Engineer: The target is a TIGR01244 family phosphatase from Betaproteobacteria: MTIQITKLSDDFSTAPQISVEDIAEIAQLGFKAIINNRPDNEGGGDQPTSSQLKAVAEALGLTYNHIPVIPNNIQVEQVATFATAYAVAPKPVLGFCRTGNRAGSIFKLAQVGK

The starting design is an 87-residue minibinder: SEEERIEQALKFFRDFMQTYFGYALQLFEDGMPNPEEAAEEVARLAKEFYEGQPDDPKIRDRRKEIYLEEKAEYKRRLKEIKARLAQ

In silico complex, binder last:
């Protein structure tokens, strides 16, 4: 079982949808925080809920934030929420959604003007 | 099917182009300090997203068409916003 991780910066990487079982590997790779950008119920019955992922992540000492975004409708307020969560999160941070692309996009948008 | 895979990939790509260019327009219209610079930074991110897509010869020409269409629409909408704000 291997998570596909894409590094965007020294402190931020992305992945496609993770499973509950992936979280132990994420912690062992050295990540300290997870940000979930995928709305619950987007992928049907096989998609773990945010609350399931949060419970396991926090049990393993990771911080966890759920900031759901729709691909063609990322709002300024969501970018601001992401920026705040990223700024306070322990590093490095793993962001995810269905493919990782939303997480990467919102991260890059959060960096605009910094 | 292969056709469905390609169509979903192209829809996904268009959604992201609209996300980037839509956000650029929002930043410009919201009156941020240096709104032109902020919008241009986001437009550069749209280009980077396009250039970073996996090379797939079955998709690449259609992705280029989508990128150019969405960029042109972004430029039209930006002109309209500038004209409105100048009134």
């Amino acid at each position: 079982m291997t998570i596909q991780i894409t590094k965007l910066s020294d402190d931020f990487s992305t992945a496609p949808q993770i499973s509950v079982e992936d979280i132990a590997e994420i912690a062992q790779l050295g990540f300290k925080a997870i940000i979930n950008n995928r709305p619950d119920n987007e992928g049907g019955g096989d998609q773990p809920t945010s609350s399931q992922l949060k419970a396991v992540a926090e049990a393993l000492g990771l911080t966890y934030n759920h900031i759901p975004v729709i691909p063609n409708n990322i709002q300024v307020e969501q970018v601001a929420t992401f920026a705040t969560a990223y700024a306070v999160a322990p590093k490095p941070v793993l962001g995810f959604c269905r493919t990782g692309n939303r997480a990467g996009s919102i991260f890059k948008l959060a960096q605009v003007g910094k | 099917s292969e056709e469905e895979r390609i169509e979903q990939a192209l829809k996904f790509f268009r959604d992201f182009m609209q996300t980037y260019f839509g956000y650029a327009l929002q930043l410009f219209e919201d009156g941020m300090p240096n709104p032109e610079e902020a919008a241009e930074e986001v437009a550069r991110l749209a280009k980077e997203f396009y250039e970073g897509q996996p090379d797939d010869p079955k998709i690449r020409d259609r992705r280029k068409e989508i990128y150019l269409e969405e960029k042109a629409e972004y430029k039209r909408r930006l002109k309209e916003i500038k004209a409105r704000l100048a009134q």

How does it sit?

Analyst: Every structure and binding outcome here is a computed prediction, with nothing measured. On binder helix 1, F12 and F16 lie against target N101, T19 hydrogen-bonds to the backbone of target N72, and Y20 hydrogen-bonds to target S105. Binder Y23 covers a hydrophobic patch, while E41, V42 and L45 on helix 2 meet the target between K108 and G113.

Engineer: Binder D15 rests against target loop residue N72. Is binding up, down or flat after D to H at position 15?

Analyst: Far down, in the prediction. No reliable pose emerges, so contacts can't explain it, though a bulkier ring may fit poorly beside the loop.

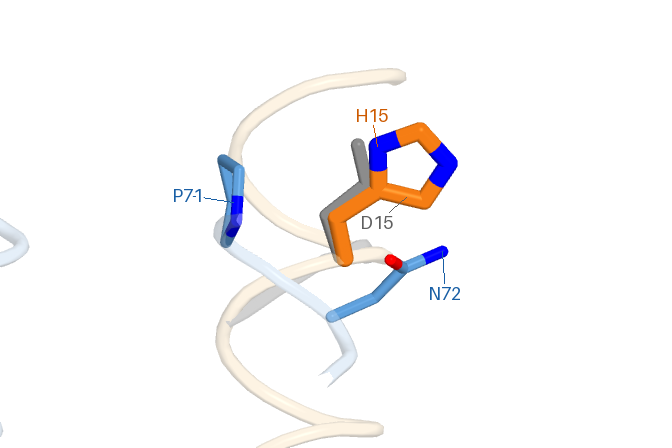
D to H at position 15, overlaid on the parent's pose near target P71 and N72, with the old side chain gray, the new one orange and target residues blue. Only one of the repeated predictions is pictured each time, with dashes for its possible hydrogen bonds; some don't hold up in repeat predictions, and the text doesn't count them.

Engineer: Binder Y23 touches target V76, V79 and L109. I'm worried Y to I at position 23 might wreck binding. Should I be?

Analyst: Yes, binding is predicted to worsen greatly. The placement is uncertain, but isoleucine may be too short to span that patch.

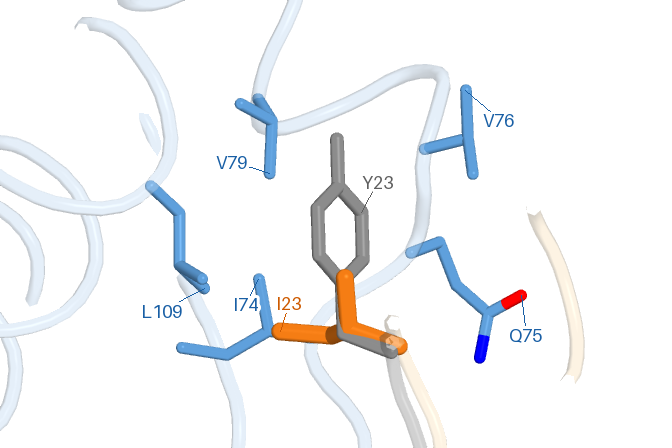
Y to I at position 23, overlaid on the parent's pose near target V76, V79 and L109.

Engineer: Is the binder improved by Y to F at position 23, against the same patch?

Analyst: It appears not; predicted binding falls steeply, with no dependable pose. Phenylalanine lacks only the hydroxyl, suggesting that group matters, although the parent's contacts don't show why.

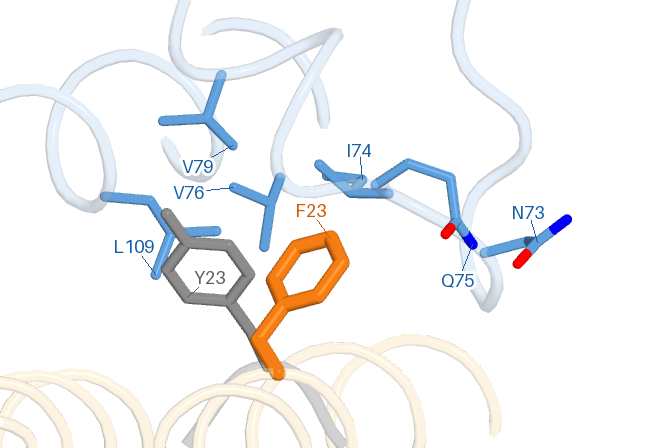
Y to F at position 23, overlaid on the parent's pose near target I74, V76, V79 and L109.

Engineer: Binder V42 nestles against target L109 and V112. Up, down or flat after V to I at position 42?

Analyst: Sharply down, as modelled. The binder has no clear placement; perhaps even an extra methyl group crowds this spot.

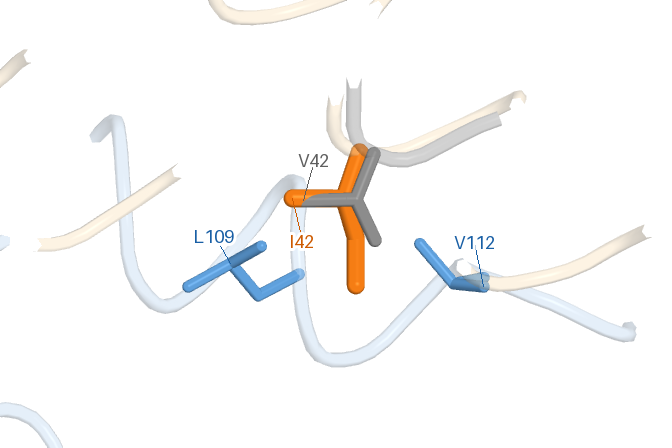
V to I at position 42, overlaid on the parent's pose near target L109 and V112.

Engineer: Should I worry about V to M at position 42, beside those same residues?

Analyst: Yes, expected binding is much worse, and the pose is unresolved. A flexible chain fares poorly too, which fits the idea of limited room.

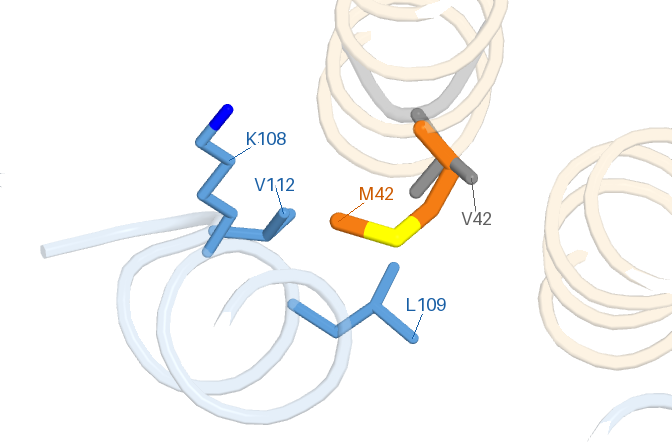
V to M at position 42, overlaid on the parent's pose near target K108, L109 and V112.

Engineer: Binder F49, on helix 2, only grazes target N101 and S105. Does F to M at position 49 improve things?

Analyst: Apparently not; computed binding worsens greatly. Without a trustworthy pose, I can only suggest that the ring supports the binder's own packing.

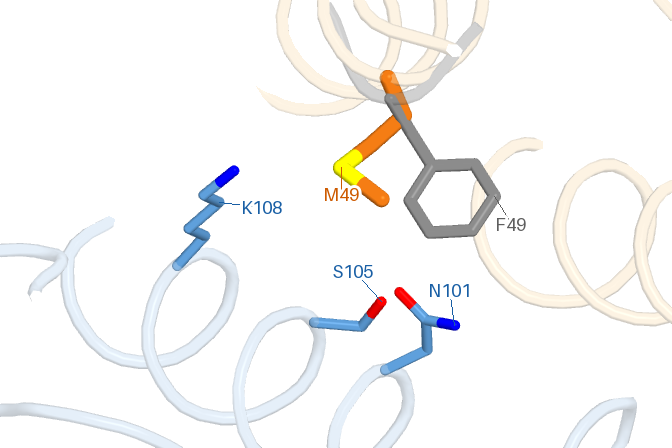
F to M at position 49, overlaid on the parent's pose near target N101, S105 and K108.

Engineer: Binder E41 touches target V112 and hydrogen-bonds to the backbone of G113. Which way does binding go after E to V at position 41?

Analyst: Far down, by prediction, with no settled pose. Valine's side chain cannot make that hydrogen bond, a plausible cause.

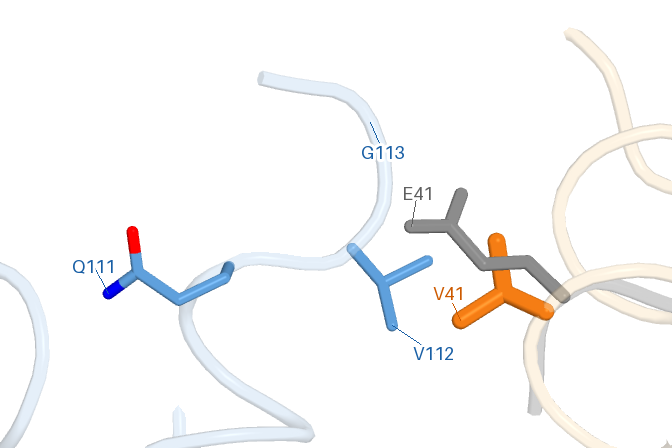
E to V at position 41, overlaid on the parent's pose near target V112 and G113.

Engineer: Binder P33 sits in a loop, without lasting target contact. Should I fear P to K at position 33?

Analyst: Yes, binding is predicted to worsen, though less severely. The pose is uncertain and contacts offer no explanation; proline's rigidity may help position the helices.

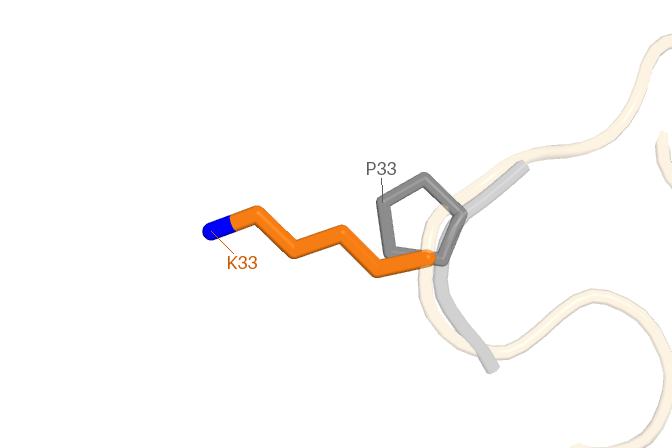
P to K at position 33, with no target residue close enough to draw.

Engineer: Take F to W at position 12, F to L at position 16 and Q to M at position 18. Both phenylalanines touch target N101, binder F16 also meets target P71 and R102, and binder Q18 brushes target N72. Is this design an improvement?

Analyst: It appears not; modelled binding is much weaker. There is no convincing pose, and no single mutation can be blamed.

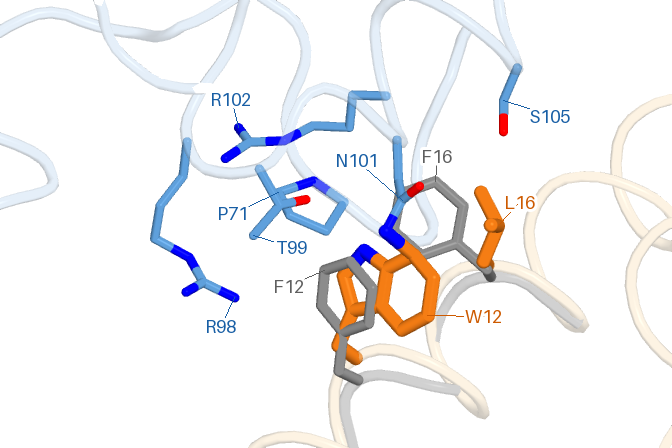
F to L at position 16 and F to W at position 12, near target P71, R98, N101 and R102.

Engineer: Now D to T at position 15, Y to N at position 23 and A to R at position 38. The old residues respectively touch target N72, cover the hydrophobic patch and skim target V112. Up, down or flat?

Analyst: Down heavily, as predicted binding goes, with no reliable placement. Losing the tyrosine could be enough, but the effects aren't separable.

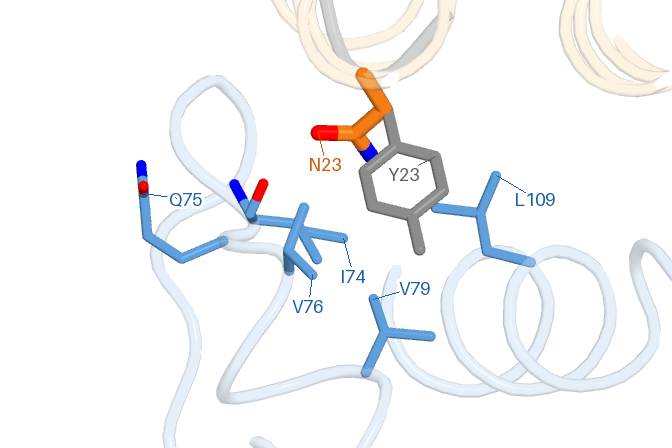
Y to N at position 23, overlaid on the parent's pose near target V76, V79 and L109.

Engineer: I'm worried about D to L at position 15, where aspartate meets target N72. Should I be?

Analyst: Yes, predicted binding drops greatly and the pose is unclear. Taken with histidine, this suggests the loop prefers a short, acidic neighbor.

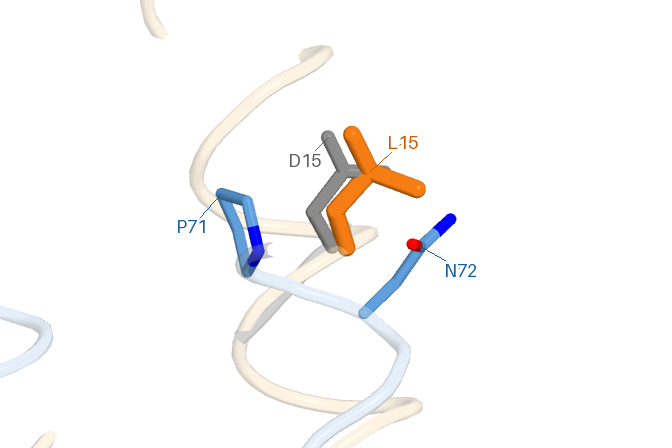
D to L at position 15, overlaid on the parent's pose near target P71 and N72.

Engineer: Binder A38, on helix 2, hardly reaches target V112. Is the binder improved by A to K at position 38?

Analyst: It appears so, with a large predicted gain. The lysine lies against target V112, probably using its long hydrocarbon stem. Elsewhere, binder D15 reaches target P71, and binder Q26 meets target Q75 and hydrogen-bonds to the backbone of I74, so the whole binder may seat better. This becomes the parent sequence.

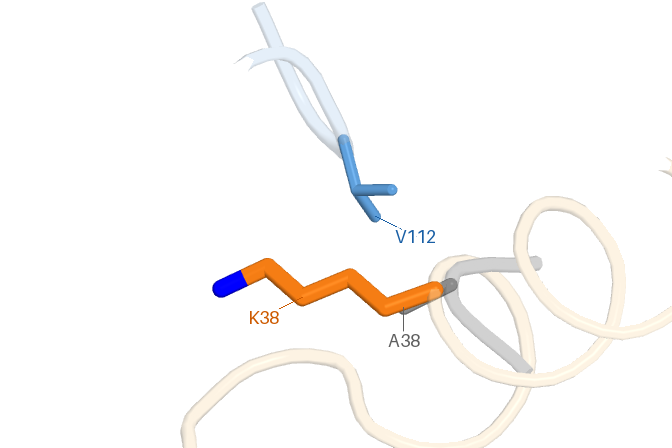
A to K at position 38, beside target V112.

Engineer: Binder D30, on helix 1, just brushes target V76. Up, down or flat after D to K at position 30?

Analyst: Up, in the prediction. The lysine hydrogen-bonds to target Q75 and forms a salt bridge with E77, while binder Q18 gains a hydrogen bond to target N72. Swapping a negative charge for a positive one near the glutamate likely helps. The parent sequence now carries both lysines.

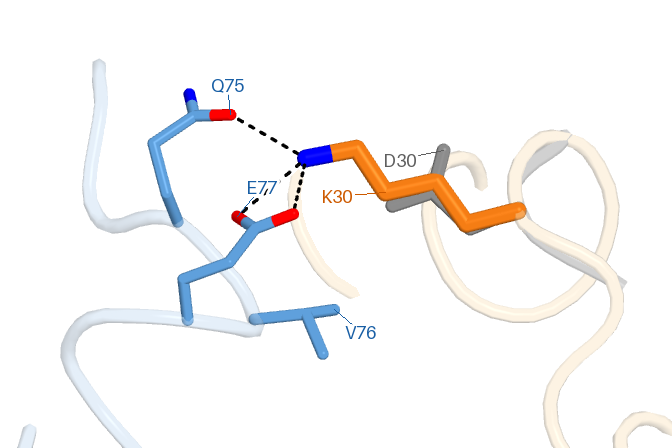
D to K at position 30, near target Q75, V76 and E77.

Engineer: Binder Q26 now lies against target Q75 and V76 and hydrogen-bonds to the backbones of I74 and V76. Should I worry about Q to L at position 26?

Analyst: Yes, binding is expected to worsen greatly. Leucine keeps only the contact with target Q75. Binder Q18 also loses target N72, and binder Y23 loses target Q75. The glutamine's amide probably anchors this stretch through backbone hydrogen bonds that leucine cannot supply.

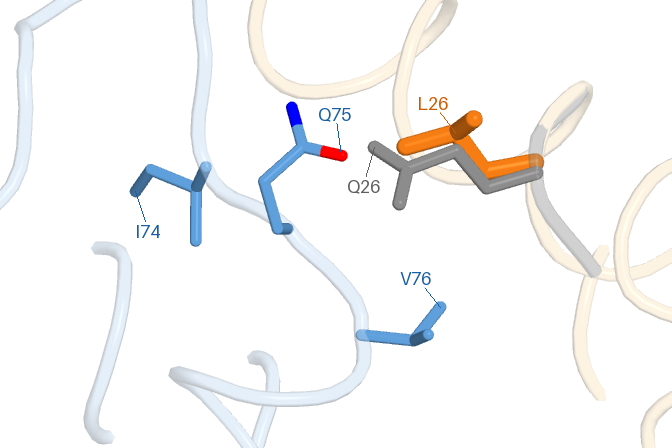
Q to L at position 26, near target I74, Q75 and V76.

Engineer: Consider E to Q at position 3, F to D at position 12 and G to N at position 22, all on helix 1. Of these, only F12 has a steady contact, with target N101. Is the binder improved?

Analyst: It appears not; predicted binding stays about the same. Binder D12 forms a salt bridge with target R98, and binder N22 hydrogen-bonds to the backbone of target N72, but binder F16 loses target R102. Gains and losses may cancel, and the parent sequence stands.

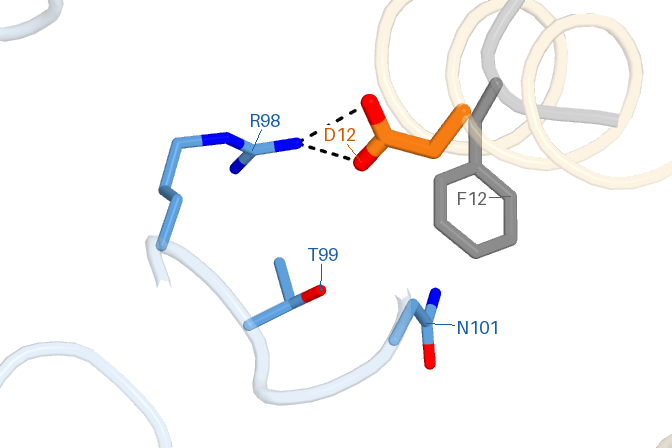
F to D at position 12, near target R98, T99 and N101.

Engineer: Combine F to D at position 12 and G to N at position 22 with F to S at position 16. In the parent sequence, F16 touches target N101, R102 and S105. Up, down or flat?

Analyst: Up, as computed. The salt bridge to target R98 and the backbone bond to N72 recur. Binder S16 only grazes target N101, and binder F49 now settles against that residue. Small serine may let its neighbors fit better, though the previous design also differs at position 3, so its effect isn't strictly isolated. All three mutations enter the parent sequence.

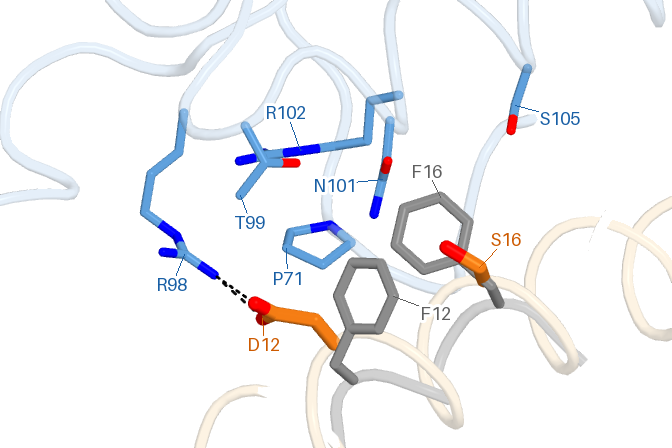
F to S at position 16 and F to D at position 12, near target R98, N101, R102 and S105.

Engineer: Binder K38 rests on target V112 and G113. I'm worried K to E at position 38 might wreck binding. Should I be?

Analyst: No, it seems to leave predicted binding about where it is. Glutamate touches the same residues, suggesting that reach matters more than charge here. The parent sequence keeps lysine.

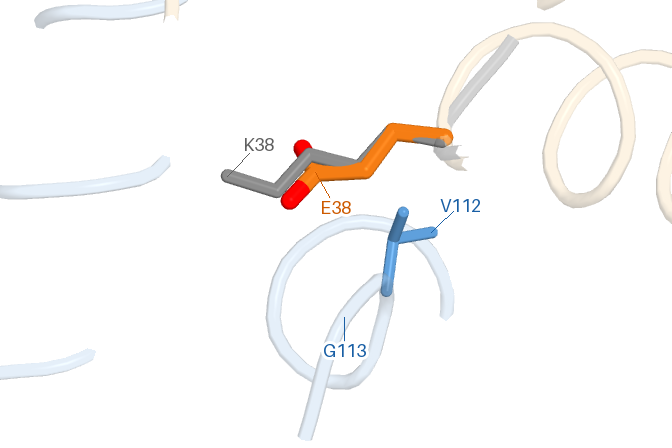
K to E at position 38, near target V112 and G113.

Engineer: Which design comes out best overall?

Analyst: The one carrying D12, S16, N22, K30 and K38, which has a confidently modelled interface and is predicted to bind far better than the start: SEEERIEQALKDFRDSMQTYFNYALQLFEKGMPNPEEKAEEVARLAKEFYEGQPDDPKIRDRRKEIYLEEKAEYKRRLKEIKARLAQ

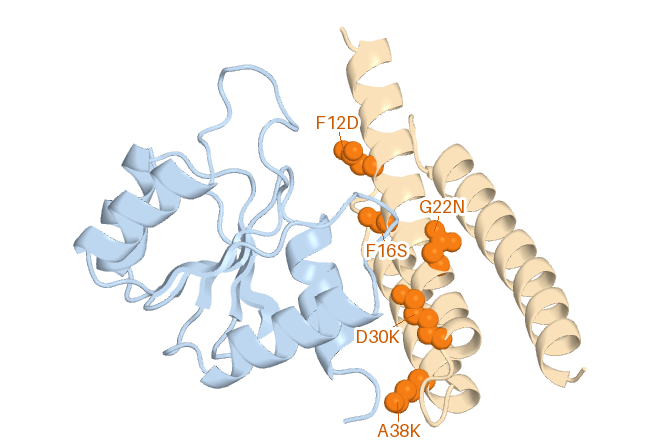
The final complex, with the target pale blue, the binder pale orange and side chains that differ from the start as orange spheres.

Engineer: What does this target want from a binder?

Analyst: The predictions favor a hydrophobic center edged with polar contacts. Binder Y23 and V42 cover target V76, V79, L109 and V112, supported by binder Y20 and L45, whose alternatives are untested. Binder T19, N22, Q26 and E41 supply hydrogen bonds to the target's backbone.

They also favor a positive charge at binder position 30, facing target E77, and a long side chain of either charge at 38. Aspartate at 12, facing target R98, is favored in combination with serine at 16 and asparagine at 22.

They argue against hydrophobic replacements at binder positions 26 and 41, larger side chains at 42, and the substitutions tried for D15, Y23, P33 and F49, even one as conservative as tyrosine to phenylalanine.